The starting design is a nanobody (VHH) modelled against the gammaproteobacterial SSU ribosomal protein S30P, or sigma 54 modulation protein. Its CDR2 and part of its framework rest mainly on a helix near the target's N-terminus, while CDR3 reaches across to a neighbouring helix, loop and strand. All structures and changes in binding described here are computed rather than measured.

Target sequence: MIIDITSKSIDITPTIRERIENRFAKLEKPQIPLIKPQVIITREKQDYKVEAKIGVPNGQLFASEQHEDLYAAINGLGHKLERQLRRHHTKPITERVDSSLDVNQSASSNL

Starting nanobody: QVQLVESGGGLVQAGGSLRLSCAASGSVSSISAMGWYRQAPGKERELVAAIYTTDGDTYYADSVKGRFTISRDNAKNTVYLQMNSLKPEDTAVYYCAAERRRTFEDYWGQGTQVTVSS

Predicted structure:
């Protein structure tokens, strides 16, 4: 799998690249191809922030994780993406959007 | 600094086995990963196997999966590469590498020659 891995704050070494590629390979399923996955790594003081953007059929996934150990952050990122992929596969649309976008709940219907 | 001492290389017939060792000393508490690279004449150095100290997870290059096993003795700060079913294509200088936790700078061993004859 080809993953676009970038950082302005650290050099992406072979051990970092292979760890990310191995973690993302565990996410792949025959029915859900991963489209142009991108990972951005940022060093913030004592932590590493890892962010991912992945295309999937009929959608996109975003996840972010932060940890003082880069490899722990990558592992946590993988877990978040795995959960999102599970939800996208089973019920990708109806559960997520409608309940979080309500603006006027008091709709006074009298029934 | 970290010093790396490799051992276990040598000459072996195809189908044979070797076990490489790499002992780390010095500022070893800051190592985030250890592993093995190899370089054949006229080829680029490639990562063969790695073990990550955070969780003990491992990496193997496709060319060695199922034949090579990396392991670590945490108490001795030593990694081992068990190389089974060796092929002439595995002939290379094998380098131990240790990755520094915060900078991801690699420390390198001197290299040990592995030669696999037909």

Numbering is sequential along each chain and follows no antibody scheme. Each mutant is compared with its parent, the best design up to that point.

## Mutant 1

Tyr52→Phe and Thr54→Ser in CDR2 accompany Thr103→Ser in CDR3. Tyr52 hydrogen-bonds to the backbone of target Thr15 and lies against Thr15, Arg19 and Tyr71. Thr54 hydrogen-bonds to target Asp69 and touches Ala72, while Thr103 has no lasting contact. With these changes, the binder likely ranks far below the parent. No reliable pose emerges, and the missing Tyr52 hydroxyl is one possible cause.

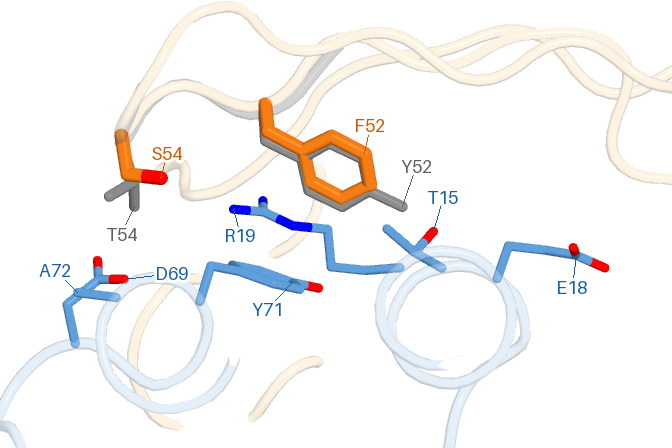
Tyr52→Phe and Thr54→Ser, with old side chains gray, new ones orange, and target residues, including Thr15, Arg19 and Asp69, blue. These views use one predicted model apiece and draw its polar contacts as dashes; the discussion ignores those that don't recur across predictions.

## Mutant 2

Tyr52→Leu and Thr54→Gly alter the same CDR2 contacts, joined by Glu99→Tyr in CDR3. Glu99 hydrogen-bonds to target Thr13, Thr15 and Tyr71. Upon these changes, the complex is predicted to form far less readily, and its geometry is uncertain. All three original side chains make hydrogen bonds, so any of the replacements could be responsible.

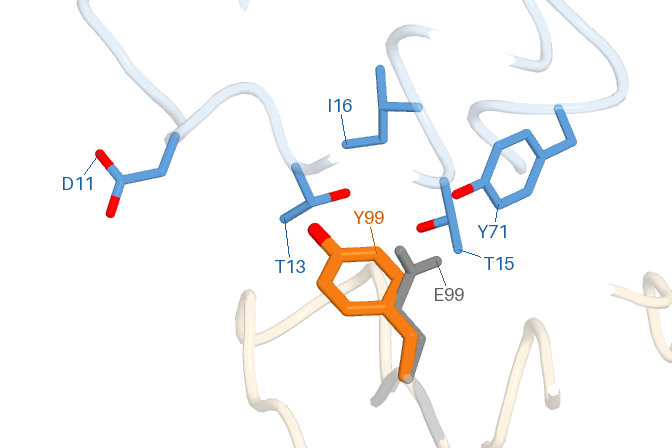
Glu99→Tyr, laid onto the parent's pose beside target Thr13, Thr15 and Tyr71.

## Mutant 3

Tyr52→Trp and Glu99→Met replace two partners of target Thr15, and Thr58→Ser alters a residue that only grazes target Asn22. The short version for this trio: likely much worse binding. The nanobody cannot be placed with confidence. Methionine is probably a poor substitute for a carboxylate that accepts hydrogen bonds from clustered hydroxyls, although its effect is not isolated.

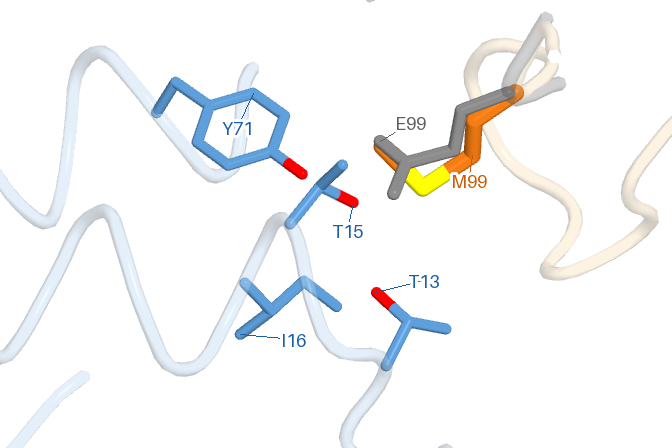
Glu99→Met, laid onto the parent's pose near target Thr13, Thr15 and Tyr71.

## Mutant 4

Asp57→Gly removes a side chain that brushes target Arg19 and Lys26, while Glu99→Thr shortens the one reaching the target's hydroxyl cluster. With this pair, the binder likely ranks far below the parent. No dependable pose remains, even with Tyr52 intact. Threonine may fall short of the cluster, or glycine may loosen CDR2.

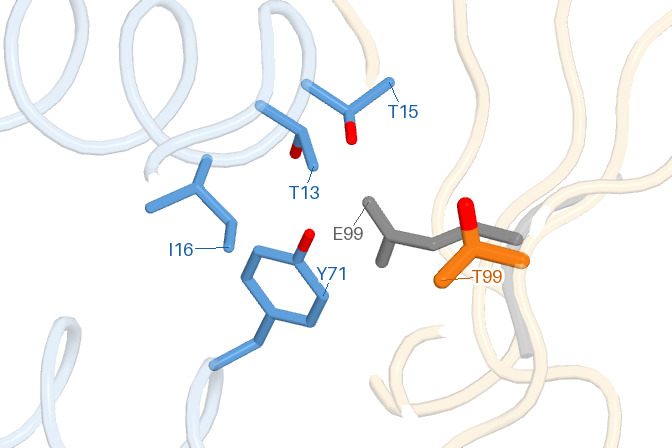
Glu99→Thr, superposed on the parent's pose with target Thr13, Thr15 and Tyr71.

## Mutant 5

Tyr52→Val and Phe104→Ala remove two aromatic rings. The first lies on the target's Thr15 helix, and the second on a hydrophobic patch of target Ile10, Ile16, Tyr48 and Leu70. Upon both changes, the complex is expected to form far less readily. No clear arrangement is found, plausibly because the small replacements leave these surfaces uncovered.

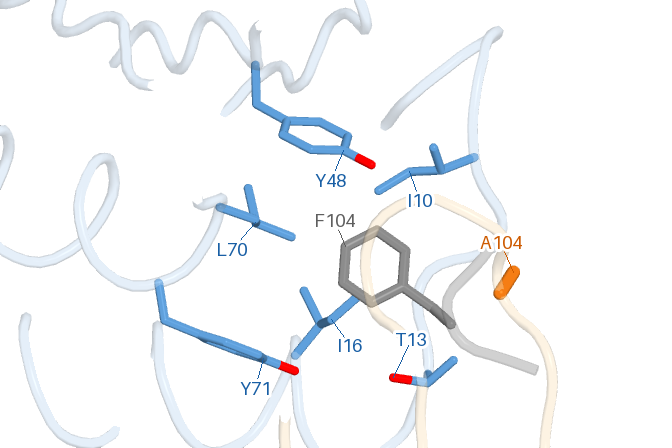
Phe104→Ala, laid onto the parent's pose among target Ile10, Ile16, Tyr48 and Leu70.

## Mutant 6

Asp106→Leu changes a CDR3 residue with no persistent target contact. The short version for this change: likely better binding, and the mutant becomes the parent. Leu106 only skims target Pro14, so contacts explain little of the gain. Removing a charge beside a nonpolar ring may make this edge of the interface easier to bury.

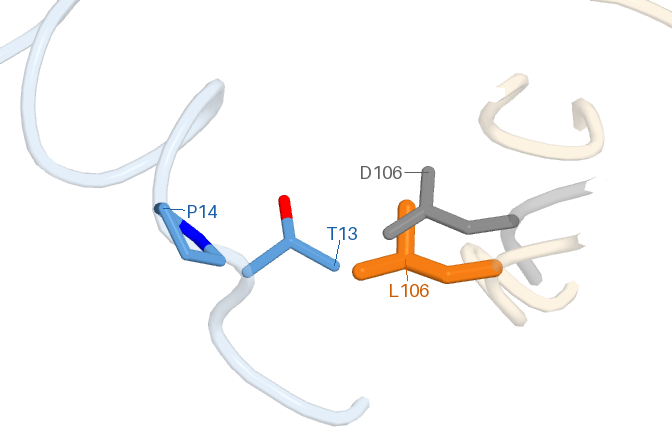
Asp106→Leu beside target Thr13 and Pro14.

## Mutant 7

Tyr52→Arg alone replaces the ring lying against target Thr15, Arg19 and Tyr71. With arginine here, the binder likely ranks far below the parent, and it has no settled pose. The loss belongs to position 52, where arginine probably sacrifices aromatic packing while bringing a positive charge close to target Arg19.

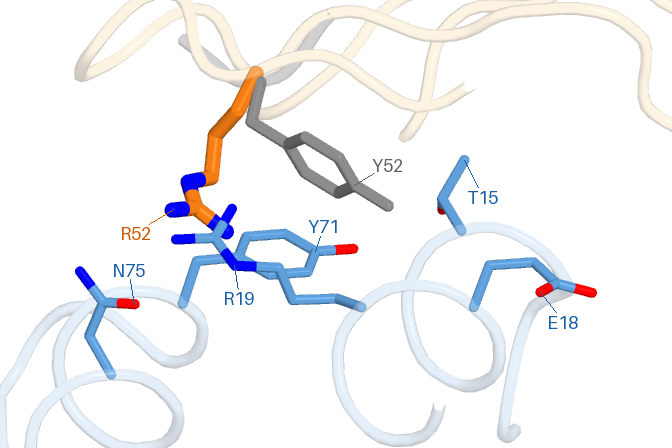
Tyr52→Arg, superposed on the parent's pose with target Thr15, Arg19 and Tyr71.

## Mutant 8

Thr54→Ile replaces a hydrogen-bond partner of target Asp69, and Phe104→Val puts a smaller residue on the hydrophobic patch. Upon these changes, the complex is predicted to form more readily, and both are carried forward.

Ile54 rests against target Asp69, Tyr71 and Ala72. Val104 keeps the patch contacts except Leu70, and the backbones of binder Arg101 and Thr103 gain hydrogen bonds to target Tyr48. Broader packing at position 54 or a resettled CDR3 could explain the gain, but neither change is tested alone.

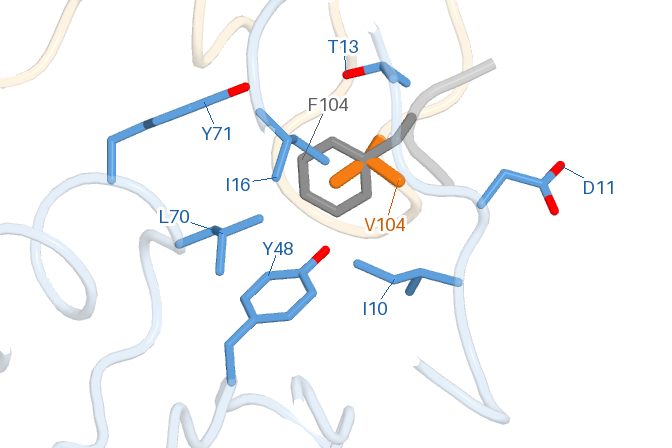
Phe104→Val among target Ile10, Ile16, Tyr48 and Leu70.

## Mutant 9

Ser32→Asp in CDR1 joins Tyr52→Met and Tyr59→Trp. Ser32 and Tyr52 both touch target Tyr71, and Tyr59 leans on target Glu18. In short, binding is likely much worse. No trustworthy pose results; losing the Tyr52 ring could suffice, though the added charge and bulk may contribute.

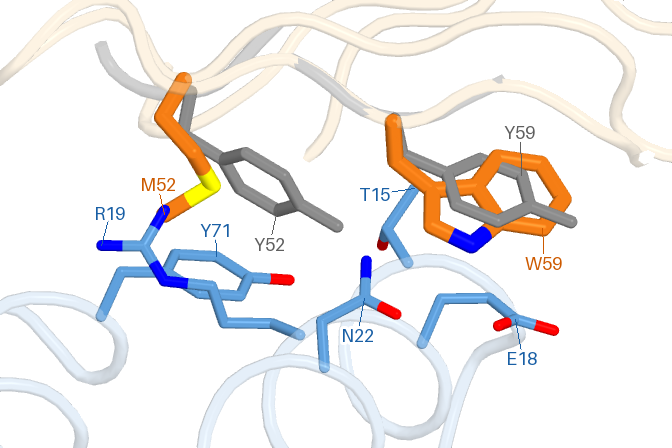
Tyr52→Met and Tyr59→Trp, laid onto the parent's pose near target Thr15, Glu18 and Arg19.

## Mutant 10

Ala33→Leu enlarges a CDR1 residue in glancing contact with target Tyr71. With leucine here, the binder likely ranks far below the parent. Leu33 does pack against target Thr15 and Tyr71, so added contact need not help. Its bulk may crowd the site where binder Tyr52 and Glu99 engage those same residues.

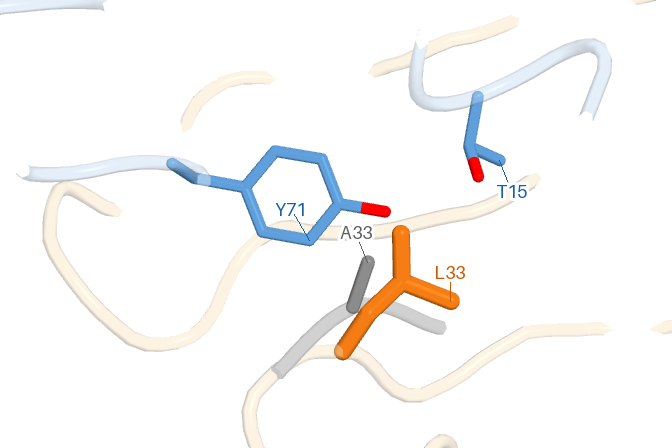
Ala33→Leu beside target Thr15 and Tyr71.

## Mutant 11

Tyr52→Met, facing the target's Thr15 helix, is paired with Arg102→Gln. Arg102 hydrogen-bonds through its backbone to target Arg43 and Tyr48, with its positive charge close to that of Arg43. Upon these changes, the complex is expected to form far less readily, and the pose is unresolved. Any relief of repulsion seems outweighed, perhaps by the loss of Tyr52.

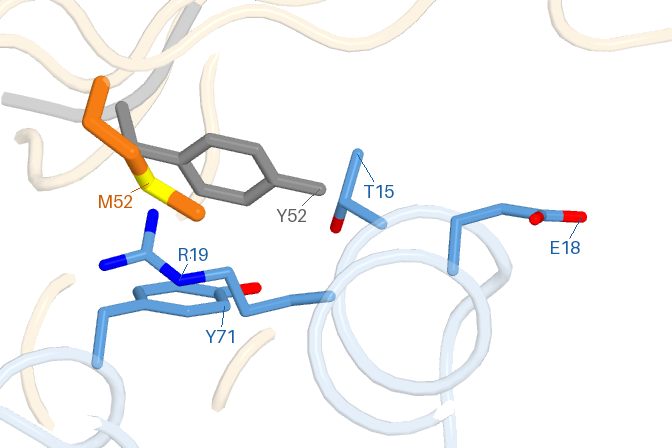
Tyr52→Met, superposed on the parent's pose with target Thr15, Arg19 and Tyr71.

## Mutant 12

Arg101→Gly alters a residue that forms a salt bridge with target Asp69 and a backbone hydrogen bond to target Tyr48. The short version for glycine: likely no change in binding, so the parent stays.

Gly101 bonds backbone to backbone with target Leu70, and binder Ser32 gains a hydrogen bond to target Asp69, while some other contacts lapse. The salt bridge appears dispensable, possibly because these rearrangements compensate.

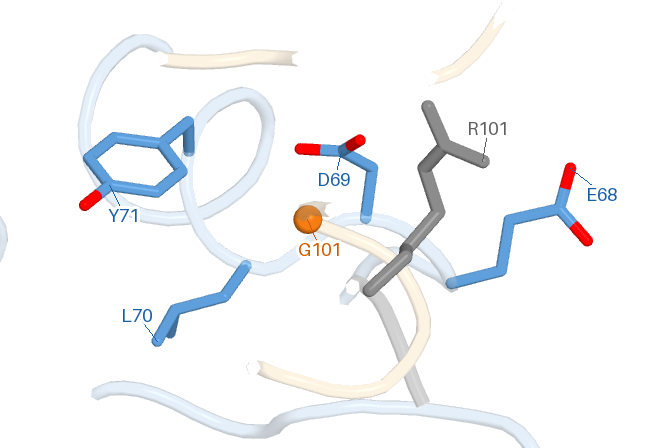
Arg101→Gly near target Glu68, Asp69, Leu70 and Tyr71.

## Mutant 13

Ala33→Tyr and Tyr52→Trp enlarge two residues bordering target Tyr71. With both, the binder likely ranks far below the parent. Each new ring contacts target Thr15 and Tyr71, and Tyr33 hydrogen-bonds to Thr15. However, Trp52 lacks the bond to the target backbone, and framework Tyr37 and Leu47 lose contact with target Pro14, suggesting that the extra bulk shifts the nanobody on the helix.

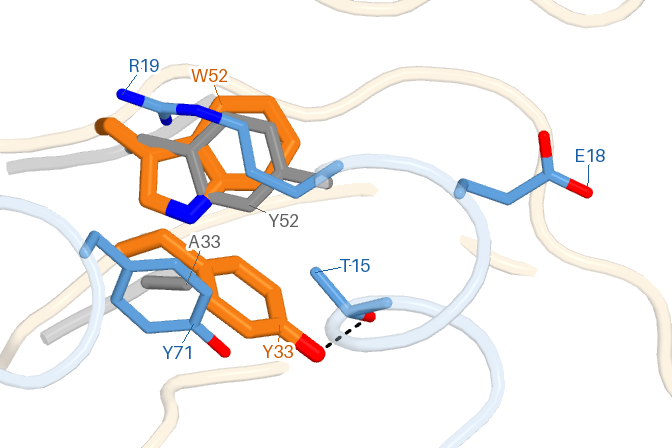
Tyr52→Trp and Ala33→Tyr beside target Thr15, Arg19 and Tyr71.

## Mutant 14

Asp57→Glu, Thr103→Gly and Val104→Phe come together. Asp57 scarcely reaches target Arg19 and Lys26, the Thr103 backbone bonds to target Tyr48, and Val104 sits on the hydrophobic patch. Upon these changes, the complex is predicted to form more readily, making this the new parent.

Glu57 forms salt bridges with target Arg19 and Arg23, Phe104 regains target Leu70, and Gly103 loses the Tyr48 bond and merely brushes target Arg43. Glutamate's longer reach and fuller coverage of the patch are both plausible contributors.

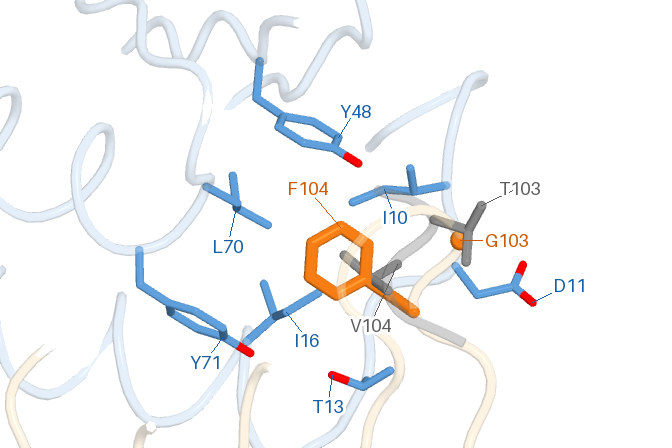
Val104→Phe and Thr103→Gly near target Ile10, Ile16, Tyr48 and Leu70.

## Mutant 15

Tyr52→Asp, Tyr59→Asn and Phe104→Gln put polar groups in place of rings that contact target Thr15, Glu18 and the hydrophobic patch, respectively. In brief, binding is likely much worse. No convincing pose is obtained, presumably because these side chains offer less packing surface and cost more to remove from water.

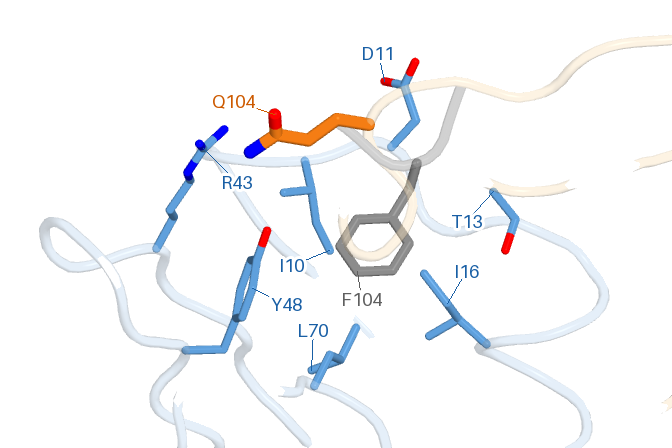
Phe104→Gln, laid onto the parent's pose among target Ile10, Ile16, Tyr48 and Leu70.

## Mutant 16

Tyr52→Phe, now alone, removes just the hydroxyl that bonds to the backbone of target Thr15. With this change, the binder likely ranks below the parent. Phe52 still lies against target Thr15, Arg19 and Tyr71, and the predicted loss is milder than with arginine. This suggests that both the ring and its hydroxyl contribute.

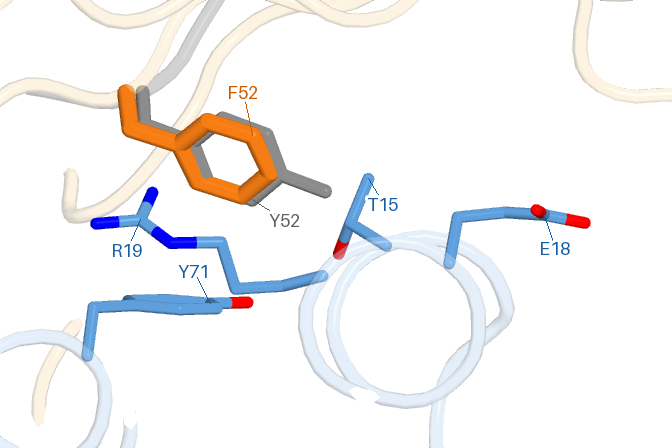
Tyr52→Phe beside target Thr15, Arg19 and Tyr71.

## Mutant 17

Tyr59→His, Glu99→Leu and Arg102→His alter residues that engage target Glu18, the hydroxyl cluster, and Arg43 with Tyr48, respectively. Upon these changes, the complex is expected to form far less readily. Its geometry is undetermined. Leucine cannot reproduce the Glu99 hydrogen bonds, a likely cause, although the histidines may also matter.

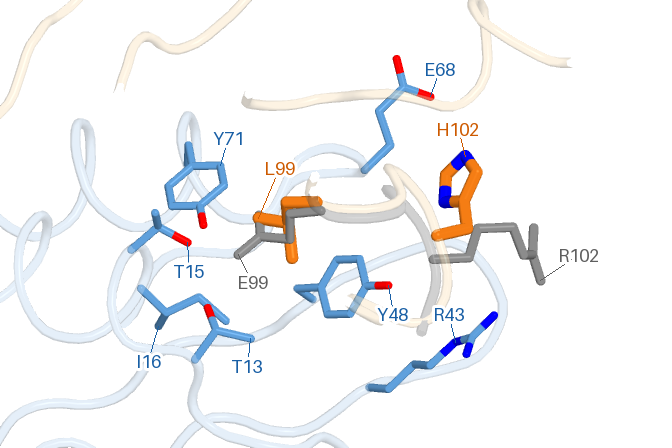
Arg102→His and Glu99→Leu, laid onto the parent's pose near target Thr13, Thr15, Arg43 and Tyr71.

## Mutant 18

Ile54→Val accompanies Arg102→Pro and Gly103→Ile. Ile54 touches target Asp69 and Ala72, Arg102 lies against the like-charged target Arg43, and Gly103 grazes that same arginine. The short version for these three: likely better binding, and all are kept.

Val54 retains the Asp69 contact. Pro102 rests on target Arg43 and preserves the backbone bond to Tyr48, while Ile103 bonds backbone to backbone with target Asp11. Binder Arg101 loses its bond to Tyr48. Reduced repulsion, a stiffer loop and the new backbone bond could each help.

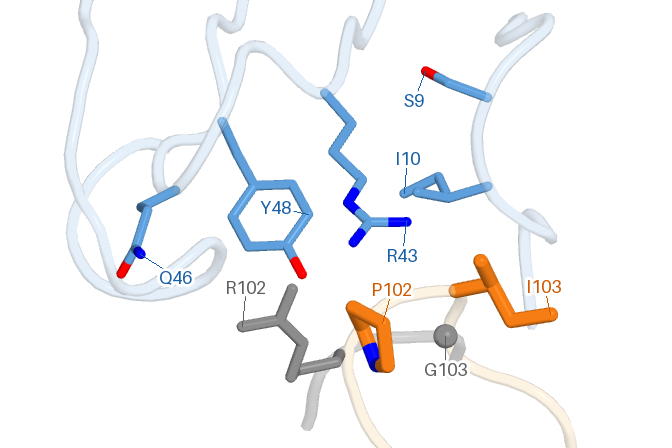
Arg102→Pro and Gly103→Ile near target Ile10, Arg43 and Tyr48.

## The resulting design and its interface

Mutant 18 is the best design overall, with a confidently modelled interface and far better predicted binding than the start. It carries Thr54→Val, Asp57→Glu, Arg102→Pro, Thr103→Ile and Asp106→Leu.

Final nanobody: QVQLVESGGGLVQAGGSLRLSCAASGSVSSISAMGWYRQAPGKERELVAAIYTVDGETYYADSVKGRFTISRDNAKNTVYLQMNSLKPEDTAVYYCAAERRPIFELYWGQGTQVTVSS

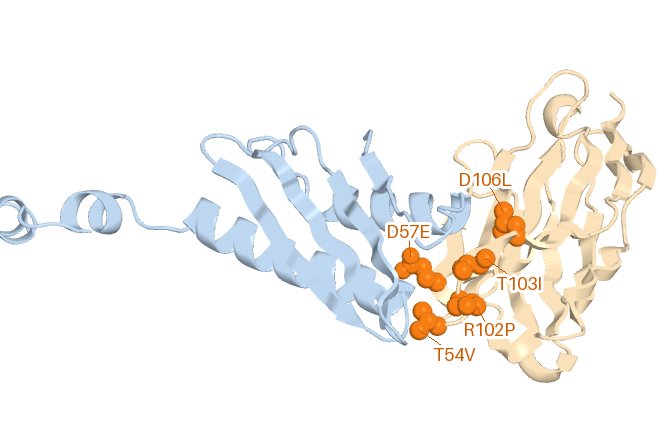
The final complex, with the target pale blue, the binder pale orange, and side chains that differ from the start as orange spheres.

The predictions favor an interface centred on target Thr15 and Tyr71. Binder position 52 does best as tyrosine, supplying both a ring and a hydrogen bond, and position 33 as a small residue such as alanine. Glutamate at 99 suits the hydroxyl cluster, although its replacements always come with other changes. Position 104 suits a hydrophobic side chain, phenylalanine or valine, over target Ile10, Ile16 and Tyr48. Binder Tyr37, Leu47 and Tyr59 add packing along the helix.

Around this core, the predictions favor leucine over aspartate at 106. On the less direct evidence of combined changes, they also favor glutamate at 57 reaching target Arg19 and Arg23, a branched nonpolar residue at 54, and proline and isoleucine at 102 and 103. They argue against adding bulk at 33, replacing Tyr52 or Glu99, and, more tentatively, placing a very small or polar residue at 104.